The target is a metallo-hydrolase of the M20/M25/M40 family from Eubacteriales, possibly a single domain of the full protein.

Target sequence: MWEECRALQEYIVGLRRDLHQIPEVGKDLPETSAYVAAELDKIGIPYVRSEKDSGILAVIQGGKPGKTICLRVDMDALAITEATGLPFASRHVGCMHACGHDTHTAMLLGAGKVLWAHKDELDGTVRLMFQTAEEQSRGAEIMIENLN

The site combines a largely hydrophobic helical surface, including W2, C5, M107, A111 and L115, with the edge of a strand running from T68 to V73. Polar and charged residues such as R6, Q9, K67 and D123 border it. The binder is a 77-residue miniprotein.

Starting sequence: QSSRELFREIAVLYIFLTVLTVYPDDSGENISTEEALKIAENAVDEVLDPDADDDDETLIIDLTLFGQSFRFYIYFQ

Predicted structure:
């Protein structure tokens, strides 16, 4: 399993670099959420979109009964002009992933890919929560409530 | 396999992938699978109580890798 995860390193780095180029702020993240949804579609993980913001909840139903485990990330960036000169620097003027949420989002997609591949052996359910950072704790409660 | 053992394994997996992802972007060094796994296990085991109740639990895991700080939120219900 761990060597299988090692083989995903370049995949996850690629996702992070793509997300780094499309930073968005606030609760409306149209390009970021479309990117995450497209990747979930490619993997085959079922998901729903929030009605109030750009949040996404993906659900991996295991093959065996058990409890629910939720993994959460924030997808939003900051209103900061990127001056790094990186080949994958932001393409959105005045916006940058300066807090590493592009990395967190890519890692959650990678974890989802591995967990999806082994879902028949899971004792329970894994929820992948891709959120906007609006009202940090309340945002998470609202998303869980709307998707239950 | 117990529900808490699975919870630990999923948390370890998530942190492990984070450790692997940090190296290609900023360090130019590749961490070994064994070293990355040990970092992830230690980070999870510092906060996960193996004797805790199976009721609602939130793990908040803080990890600093090569000067970059990560905070993970993992919920167990």
């Amino acid at each position: 399993m761990w060597e299988e995860c090692r083989a995903l390193q370049e995949y996850i780095v690629g996702l992070r670099r793509d997300l780094h180029q499309i930073p968005e702020v606030g609760k409306d993240l149209p390009e970021t959420s479309a990117y995450v949804a497209a990747e979930l579609d490619k993997i085959g993980i079922p998901y729903v979109r929030s009605e109030k913001d750009s949040g996404i909840l993906a659900v991996i139903q295991g093959g065996k009964p058990g409890k629910t485990i939720c993994l959460r990330v924030d997808m939003d960036a900051l209103a900061i002009t990127e001056a790094t000169g990186l080949p994958f620097a932001s393409r959105h003027v005045g916006c940058m992933h300066a807090c590493g949420h592009d990395t967190h989002t890519a890692m959650l997609l990678g974890a989802g890919k591995v967990l999806w591949a082994h879902k028949d052996e899971l004792d329970g359910t894994v929820r992948l929560m891709f959120q906007t950072a609006e009202e940090q704790s309340r945002g998470a409660e609202i998303m869980i409530e709307n998707l239950n | 396999q117990s529900s808490r053992e699975l919870f630990r394994e999923i948390a370890v997996l998530y942190i492990f992938l984070t450790v692997l992802t940090v190296y290609p972007d900023d360090s130019g060094e590749n961490i070994s699978t064994e070293e990355a796994l040990k970092i992830a296990e230690n980070a999870v085991d510092e906060v996960l109580d193996p004797d805790a109740d199976d009721d609602d639990e939130t793990l908040i895991i803080d990890l600093t890798l090569f000067g970059q700080s990560f905070r993970f939120y993992i919920y167990f219900q």

The binder's first helix lies across the hydrophobic surface, its second helix covers target W2, and its last strand pairs with the target strand through backbone hydrogen bonds. All structures here are generated by a model, and the effects on binding are predicted from those interfaces, not measured. Each variant is compared with the parent sequence, the best design up to that point.

## D25E

Predicted affinity for the D25E variant goes up. Binder D25, in the first helix, has no steady contact with the target, whereas E25 hydrogen-bonds to target Q9. The charge is unchanged, so the benefit probably comes from the reach of an extra methylene group. This variant becomes the parent sequence.

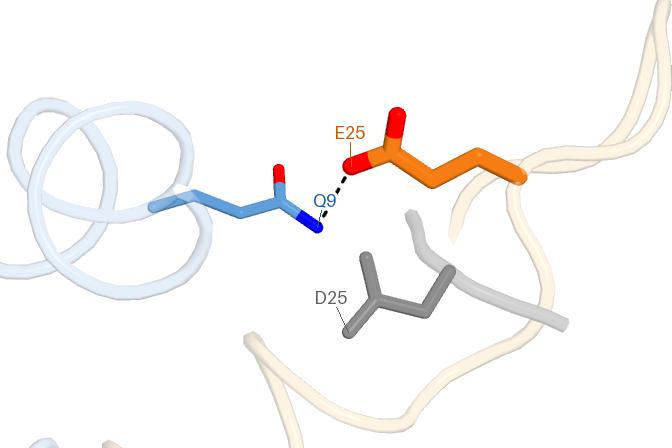
D25E beside target Q9, with the old binder laid onto the new pose; the old side chain is gray, the new one orange and target residues blue. Throughout, dashed lines are the polar contacts of just the one model drawn; some don't hold up in repeat predictions, and the text doesn't count them.

## F7Y+G67F

The sequence containing F7Y+G67F is predicted to bind far more loosely. In the parent, F7 of the binder's first helix rests against target I69, and loop residue G67 makes no lasting contact. The variant cannot be placed reliably on the target, so its contacts offer no explanation. Both substitutions are dropped.

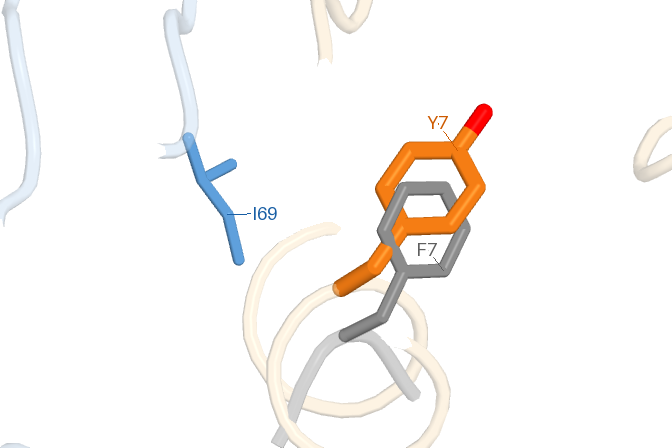
F7Y and target I69.

## L20P+D55N+I74S

Against the parent sequence, L20P+D55N+I74S is a much weaker binder in the model, and its pose is uncertain. Binder L20 had lain against target R6, with a backbone hydrogen bond to Q9. Binder D55 had formed a salt bridge with target K67, and binder I74 had covered target L71. Proline disrupts helices, asparagine removes the charge and serine gives up hydrophobic surface, so any of the three could be responsible.

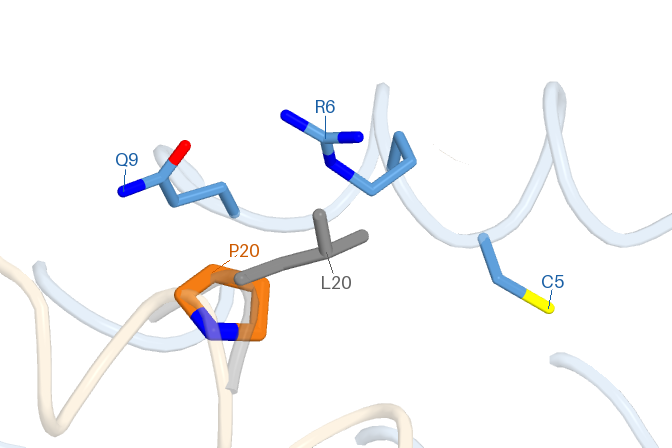
L20P with target C5, R6 and Q9.

## E25P+F70R+I74L

E25P+F70R+I74L severely impairs predicted binding. Binder P25 loses the hydrogen bond to target Q9. In the binder's last strand, R70 only grazes target H104 and L74 only grazes target L71, where phenylalanine and isoleucine had fitted closely. The backbone pairing of binder Y73 with target R72 also disappears, as does the salt bridge from binder D54 to target K67. The strand appears to loosen, though no single substitution can be blamed.

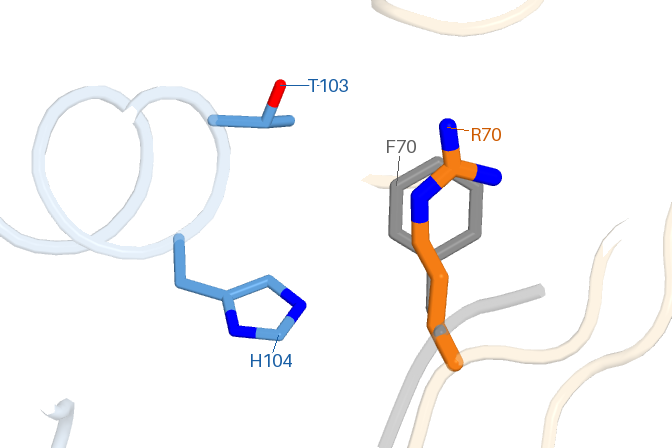
F70R with target T103 and H104.

## L6Q+Y14I+T33I

The L6Q+Y14I+T33I variant is expected to bind more tightly than the parent. In the binder's first helix, Q6 trades leucine's contact with target I69 for a hydrogen bond to the backbone of D123, a sensible use of an amide at a polar rim. Binder Y14 had hydrogen-bonded to the backbone of target H104 and leaned on M107 and L108; the smaller I14 only brushes L71 and A111. In the second helix, binder I33 stays against target W2, E3 and R6 without threonine's hydrogen bonds.

Binder L13 now reaches target A111, and binder F72 reaches H104. Closer seating may outweigh the lost hydrogen bonds, but the contributions cannot be separated. All three substitutions are carried forward.

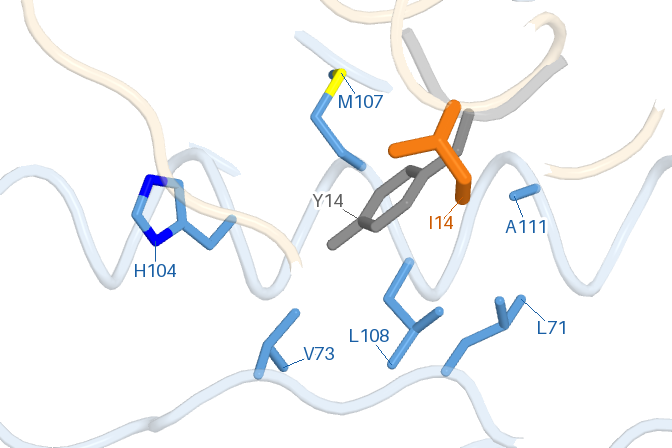
Y14I among target L71, V73, H104, M107, L108 and A111.

## F70P

Predicted affinity falls with F70P. The ring of binder F70 lies on target T103 and H104, while proline holds no steady contact. The pose shifts, and despite some new contacts, binder V12, L13 and F16 all leave target W2. Losing the ring, or restricting the strand's backbone, seems to affect even the far end of the interface. The parent keeps F70.

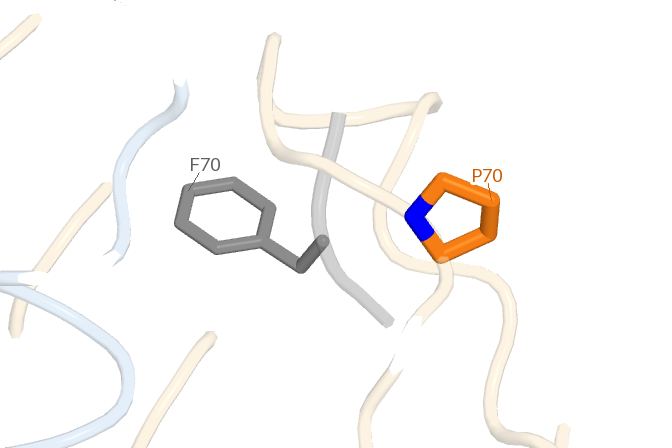
F70P, with the old binder laid onto the new pose and no target residue close enough to draw.

## I31Q+I33R

The sequence containing I31Q+I33R binds more loosely in the model. The backbone of binder loop residue I31 hydrogen-bonds to target R6, a link that Q31 lacks. Binder R33 gives up target W2 and E3 and puts its positive charge next to that of R6. Binder V12 and L13 also lose W2. Repulsion and poorer cover of the tryptophan are plausible causes, and neither substitution is kept.

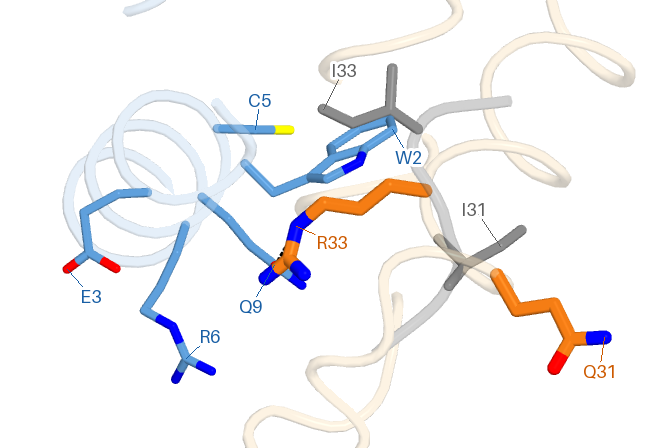
I33R and I31Q with target W2, E3, C5, R6 and Q9.

## Q6D+Y73P+Y75L

Compared with the parent, Q6D+Y73P+Y75L is predicted to bind far more weakly. Binder D6 keeps the hydrogen bond to the backbone of target D123 but brings two negative charges together. Binder P73, which has no amide hydrogen to donate, loses both the strand pairing and the side-chain contact with target R72. Binder L75 preserves tyrosine's contacts with target C70, although binder Q77 no longer rests on T68 and C70. The broken pairing and the charge clash are the likeliest liabilities.

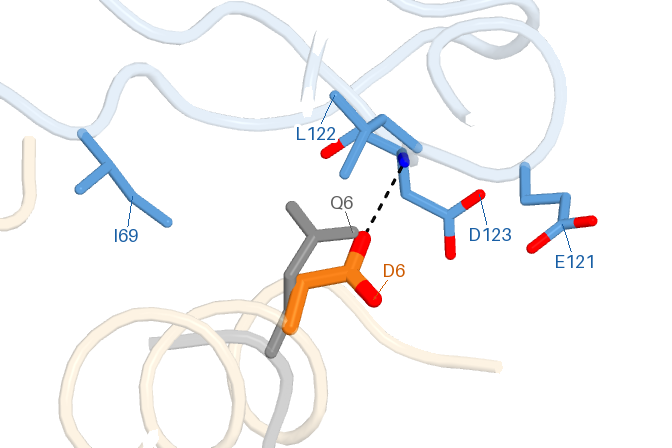
Q6D with target I69, E121, L122 and D123.

## F72N

F72N on its own greatly impairs computed binding. Binder F72, in the last strand, sits against target H104 and M107, and the small, polar asparagine holds neither. The pose shifts, binder F70 loses target T103, and binder L13 loses A111. New contacts around target K67 and I69 do not compensate. The ring probably anchors the strand against the target helix, and it stays in the parent.

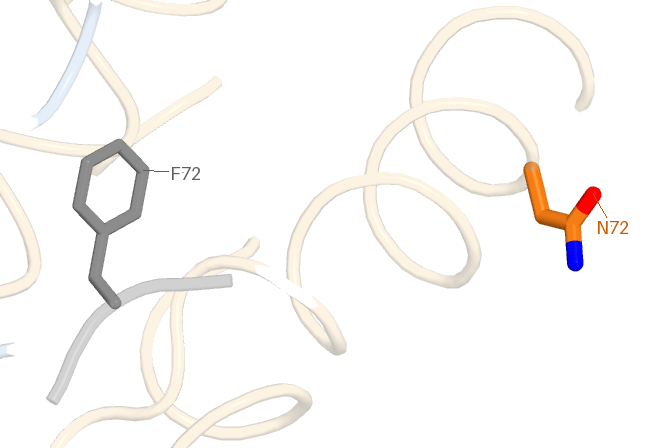
F72N, with the old binder laid onto the new pose and no target residue near enough to show.

## Q6L+F7M+F76L

The Q6L+F7M+F76L variant is expected to bind less tightly than the parent. Restoring leucine at binder position 6 exchanges the hydrogen bond to target D123 for contact with I69. Binder M7 still touches I69, while L76, in the last strand, keeps target K67 but loses I69. Other binder residues pick up contacts nearby, yet they apparently do not replace the amide and the two rings. The parent is unchanged.

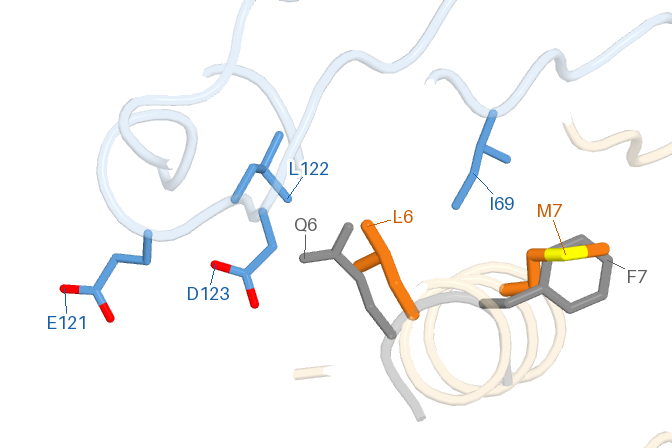
Q6L and F7M with target I69, E121, L122 and D123.

## F16M

Predicted affinity for F16M stays about the same. In the first helix, binder M16 lies against target W2 and C5 just as phenylalanine does, and binder L17 adds a contact with target G110. A flexible hydrophobic chain seems to serve here as well as a ring. With no clear gain, F16 is retained.

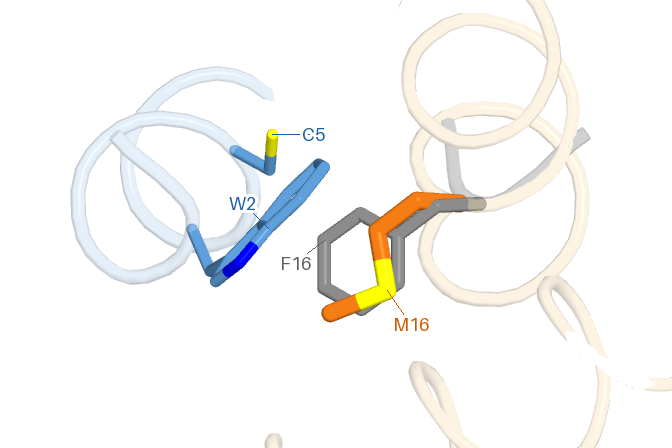
F16M with target W2 and C5.

## Q6K+F16Y+Y75H

The sequence containing Q6K+F16Y+Y75H is modelled as binding far more loosely. Binder K6 replaces the hydrogen bond to the backbone of target D123 with a salt bridge to its side chain. Binder Y16 keeps target W2 and C5 and adds a hydrogen bond to the W2 backbone. Binder H75 remains paired with target C70 and also touches I144.

These changes look favorable locally, but binder L13, I33 and F72 lose target A111, W2 and H104, respectively. The new polar contacts may come at the expense of the overall fit, and none is kept.

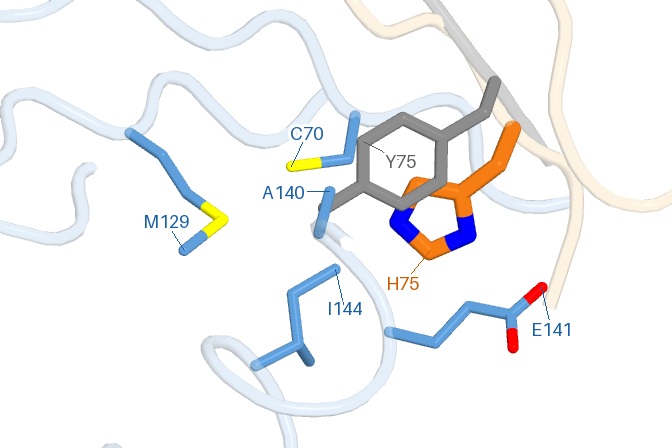
Y75H with target C70, M129, A140, E141 and I144.

## Q6A+F16Y+F76Y

Relative to the parent, Q6A+F16Y+F76Y binds much more weakly in the model. Binder A6 loses target D123 and scarcely reaches I69, while binder Y76 keeps phenylalanine's contacts with K67 and I69. Binder Y16 again hydrogen-bonds to the backbone of target W2, and binder I33 again loses that tryptophan. The hydroxyl may disturb the fit there, but both F16Y variants also remove Q6, so the cause remains open.

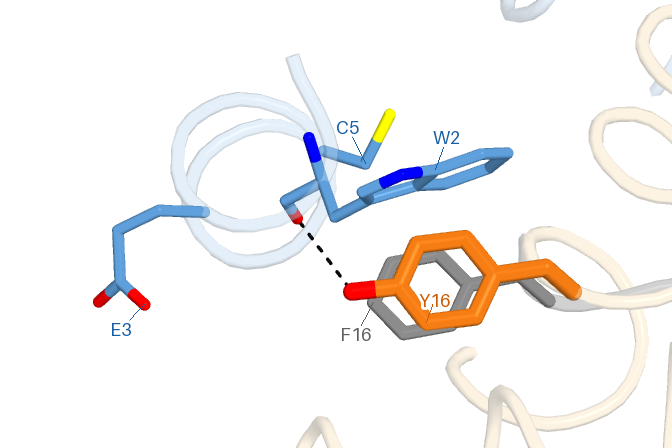
F16Y with target W2, E3 and C5.

## P24K+D56P

P24K+D56P improves predicted binding. Binder P24, late in the first helix, hardly reaches target Q9, whereas K24 forms a salt bridge with target E10. Binder loop position 56 has no steady contact as either aspartate or proline. Binder E9 now touches target M1, and binder I14 settles against L108 and A111, while the salt bridge from binder D54 to target K67 is lost.

The new charge pair and the removal of a helical proline are plausible benefits, though P56 may also help by stiffening its loop. Both substitutions enter the parent sequence.

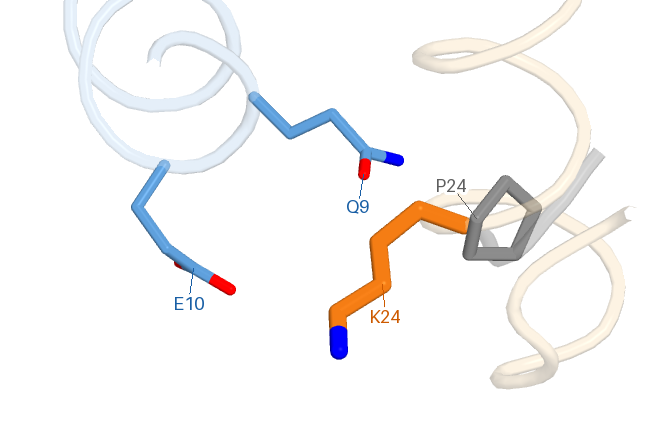
P24K with target Q9 and E10.

## D55E+G67F

The D55E+G67F variant is expected to bind far less tightly than the parent. Binder E55 keeps the salt bridge with target K67 and exchanges close side-chain contact for a backbone hydrogen bond. Binder F67 reaches target H104, which glycine did not. However, the pose shifts, and binder I14 leaves target M107, L108 and A111 for L71. The added contacts seem to come with a less favorable placement of the first helix, and the pair is dropped.

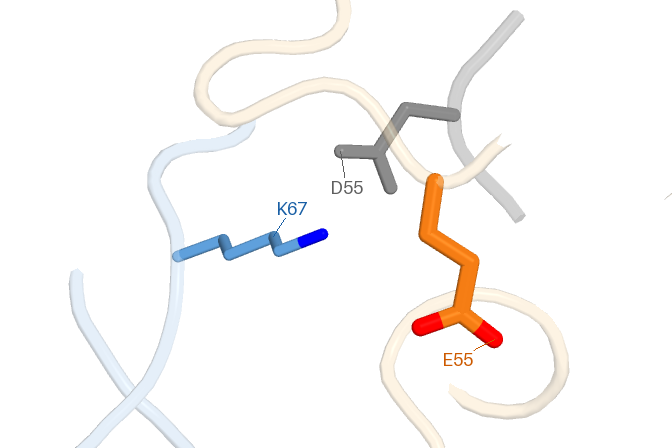
D55E and target K67.

## F7Y+A11L+G67F

Predicted affinity goes down for F7Y+A11L+G67F. Binder Y7 keeps target I69, and L11 skims target L71, where alanine had no steady contact. Binder F67 lies on target H104 and M107. The pose shifts again, separating binder E9, I10 and V12 from target M1, L71 and W2, respectively. Every variant with G67F has a shifted or uncertain pose, which suggests that this loop suits glycine, although the substitution is never tested alone.

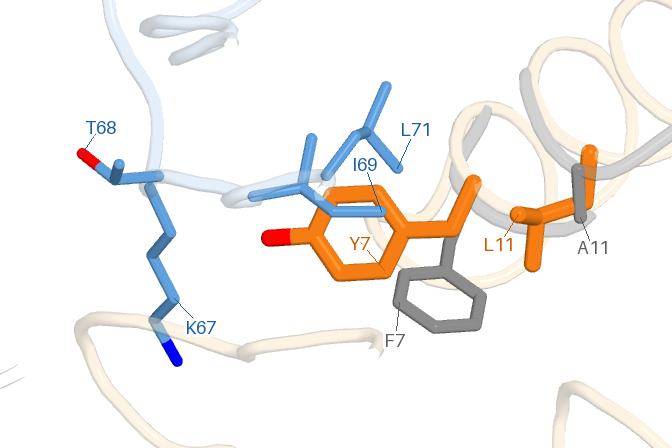
F7Y and A11L with target K67, T68, I69 and L71.

## F7Y+T64D

The sequence containing F7Y+T64D is predicted to bind more loosely. Binder Y7 still rests on target I69, and position 64, in the first strand, makes no steady contact before or after. Binder Y75 gains a hydrogen bond to target R72, but binder D55 and F76 lose their close fit against K67, and binder F72 loses V73. The contacts at the substituted positions do not explain the decline, and the parent stands.

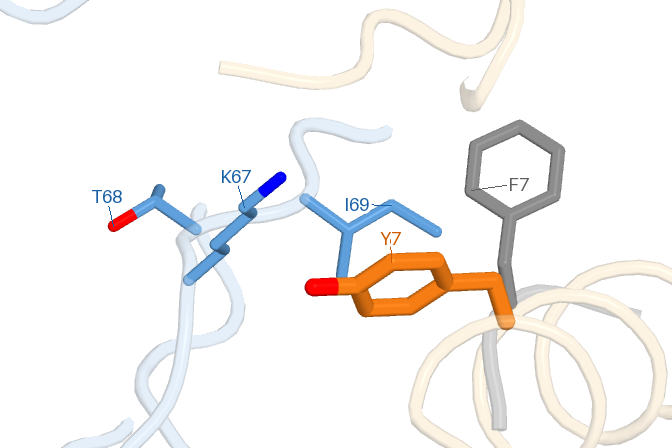
F7Y with target K67, T68 and I69.

## The final design

The best design carries L6Q+Y14I+P24K+D25E+T33I+D56P. It is predicted to bind far better than the starting sequence, with a confidently modelled interface. In this complex, binder E25 lies against target V13 and forms salt bridges with R16 and R17, in place of its earlier hydrogen bond to Q9.

Final sequence: QSSREQFREIAVLIIFLTVLTVYKEDSGENISIEEALKIAENAVDEVLDPDADDDPETLIIDLTLFGQSFRFYIYFQ

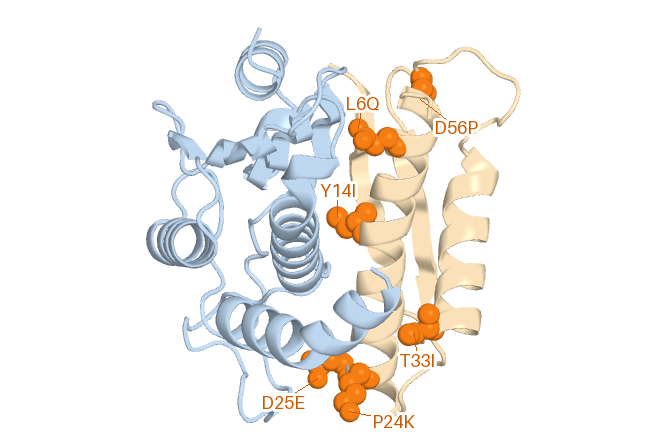
The final complex, with the target pale blue, the binder pale orange and side chains that differ from the start as orange spheres.

## What this target wants

The predictions favor a hydrophobic helix face, with binder F7, I10, L13, I14 and L17 covering target I69, L71, M107, A111 and L115. Binder V12, L13, F16, I33 and L37 enclose target W2, and methionine does about as well as phenylalanine at position 16. They also favor a last strand whose backbone pairs with target R72, C70 and T68 through binder positions 73, 75 and 77. Phenylalanines at binder positions 70 and 72, both against target H104, have the clearest individual support.

At the rim, the favored side chains are long and polar: binder E25 toward target R16 and R17, K24 toward E10, and Q6 toward the D123 backbone. Of these, only E25 is tested alone.

The predictions argue against proline in the pairing strand and a small polar residue at binder position 72. Less directly, they disfavor proline at binder positions 20 and 25, bulk at 67, tyrosine at 7 or 16, and like charges beside target R6 or D123. An added hydrogen bond or salt bridge appears to help only if the hydrophobic surfaces and the paired strand stay in place.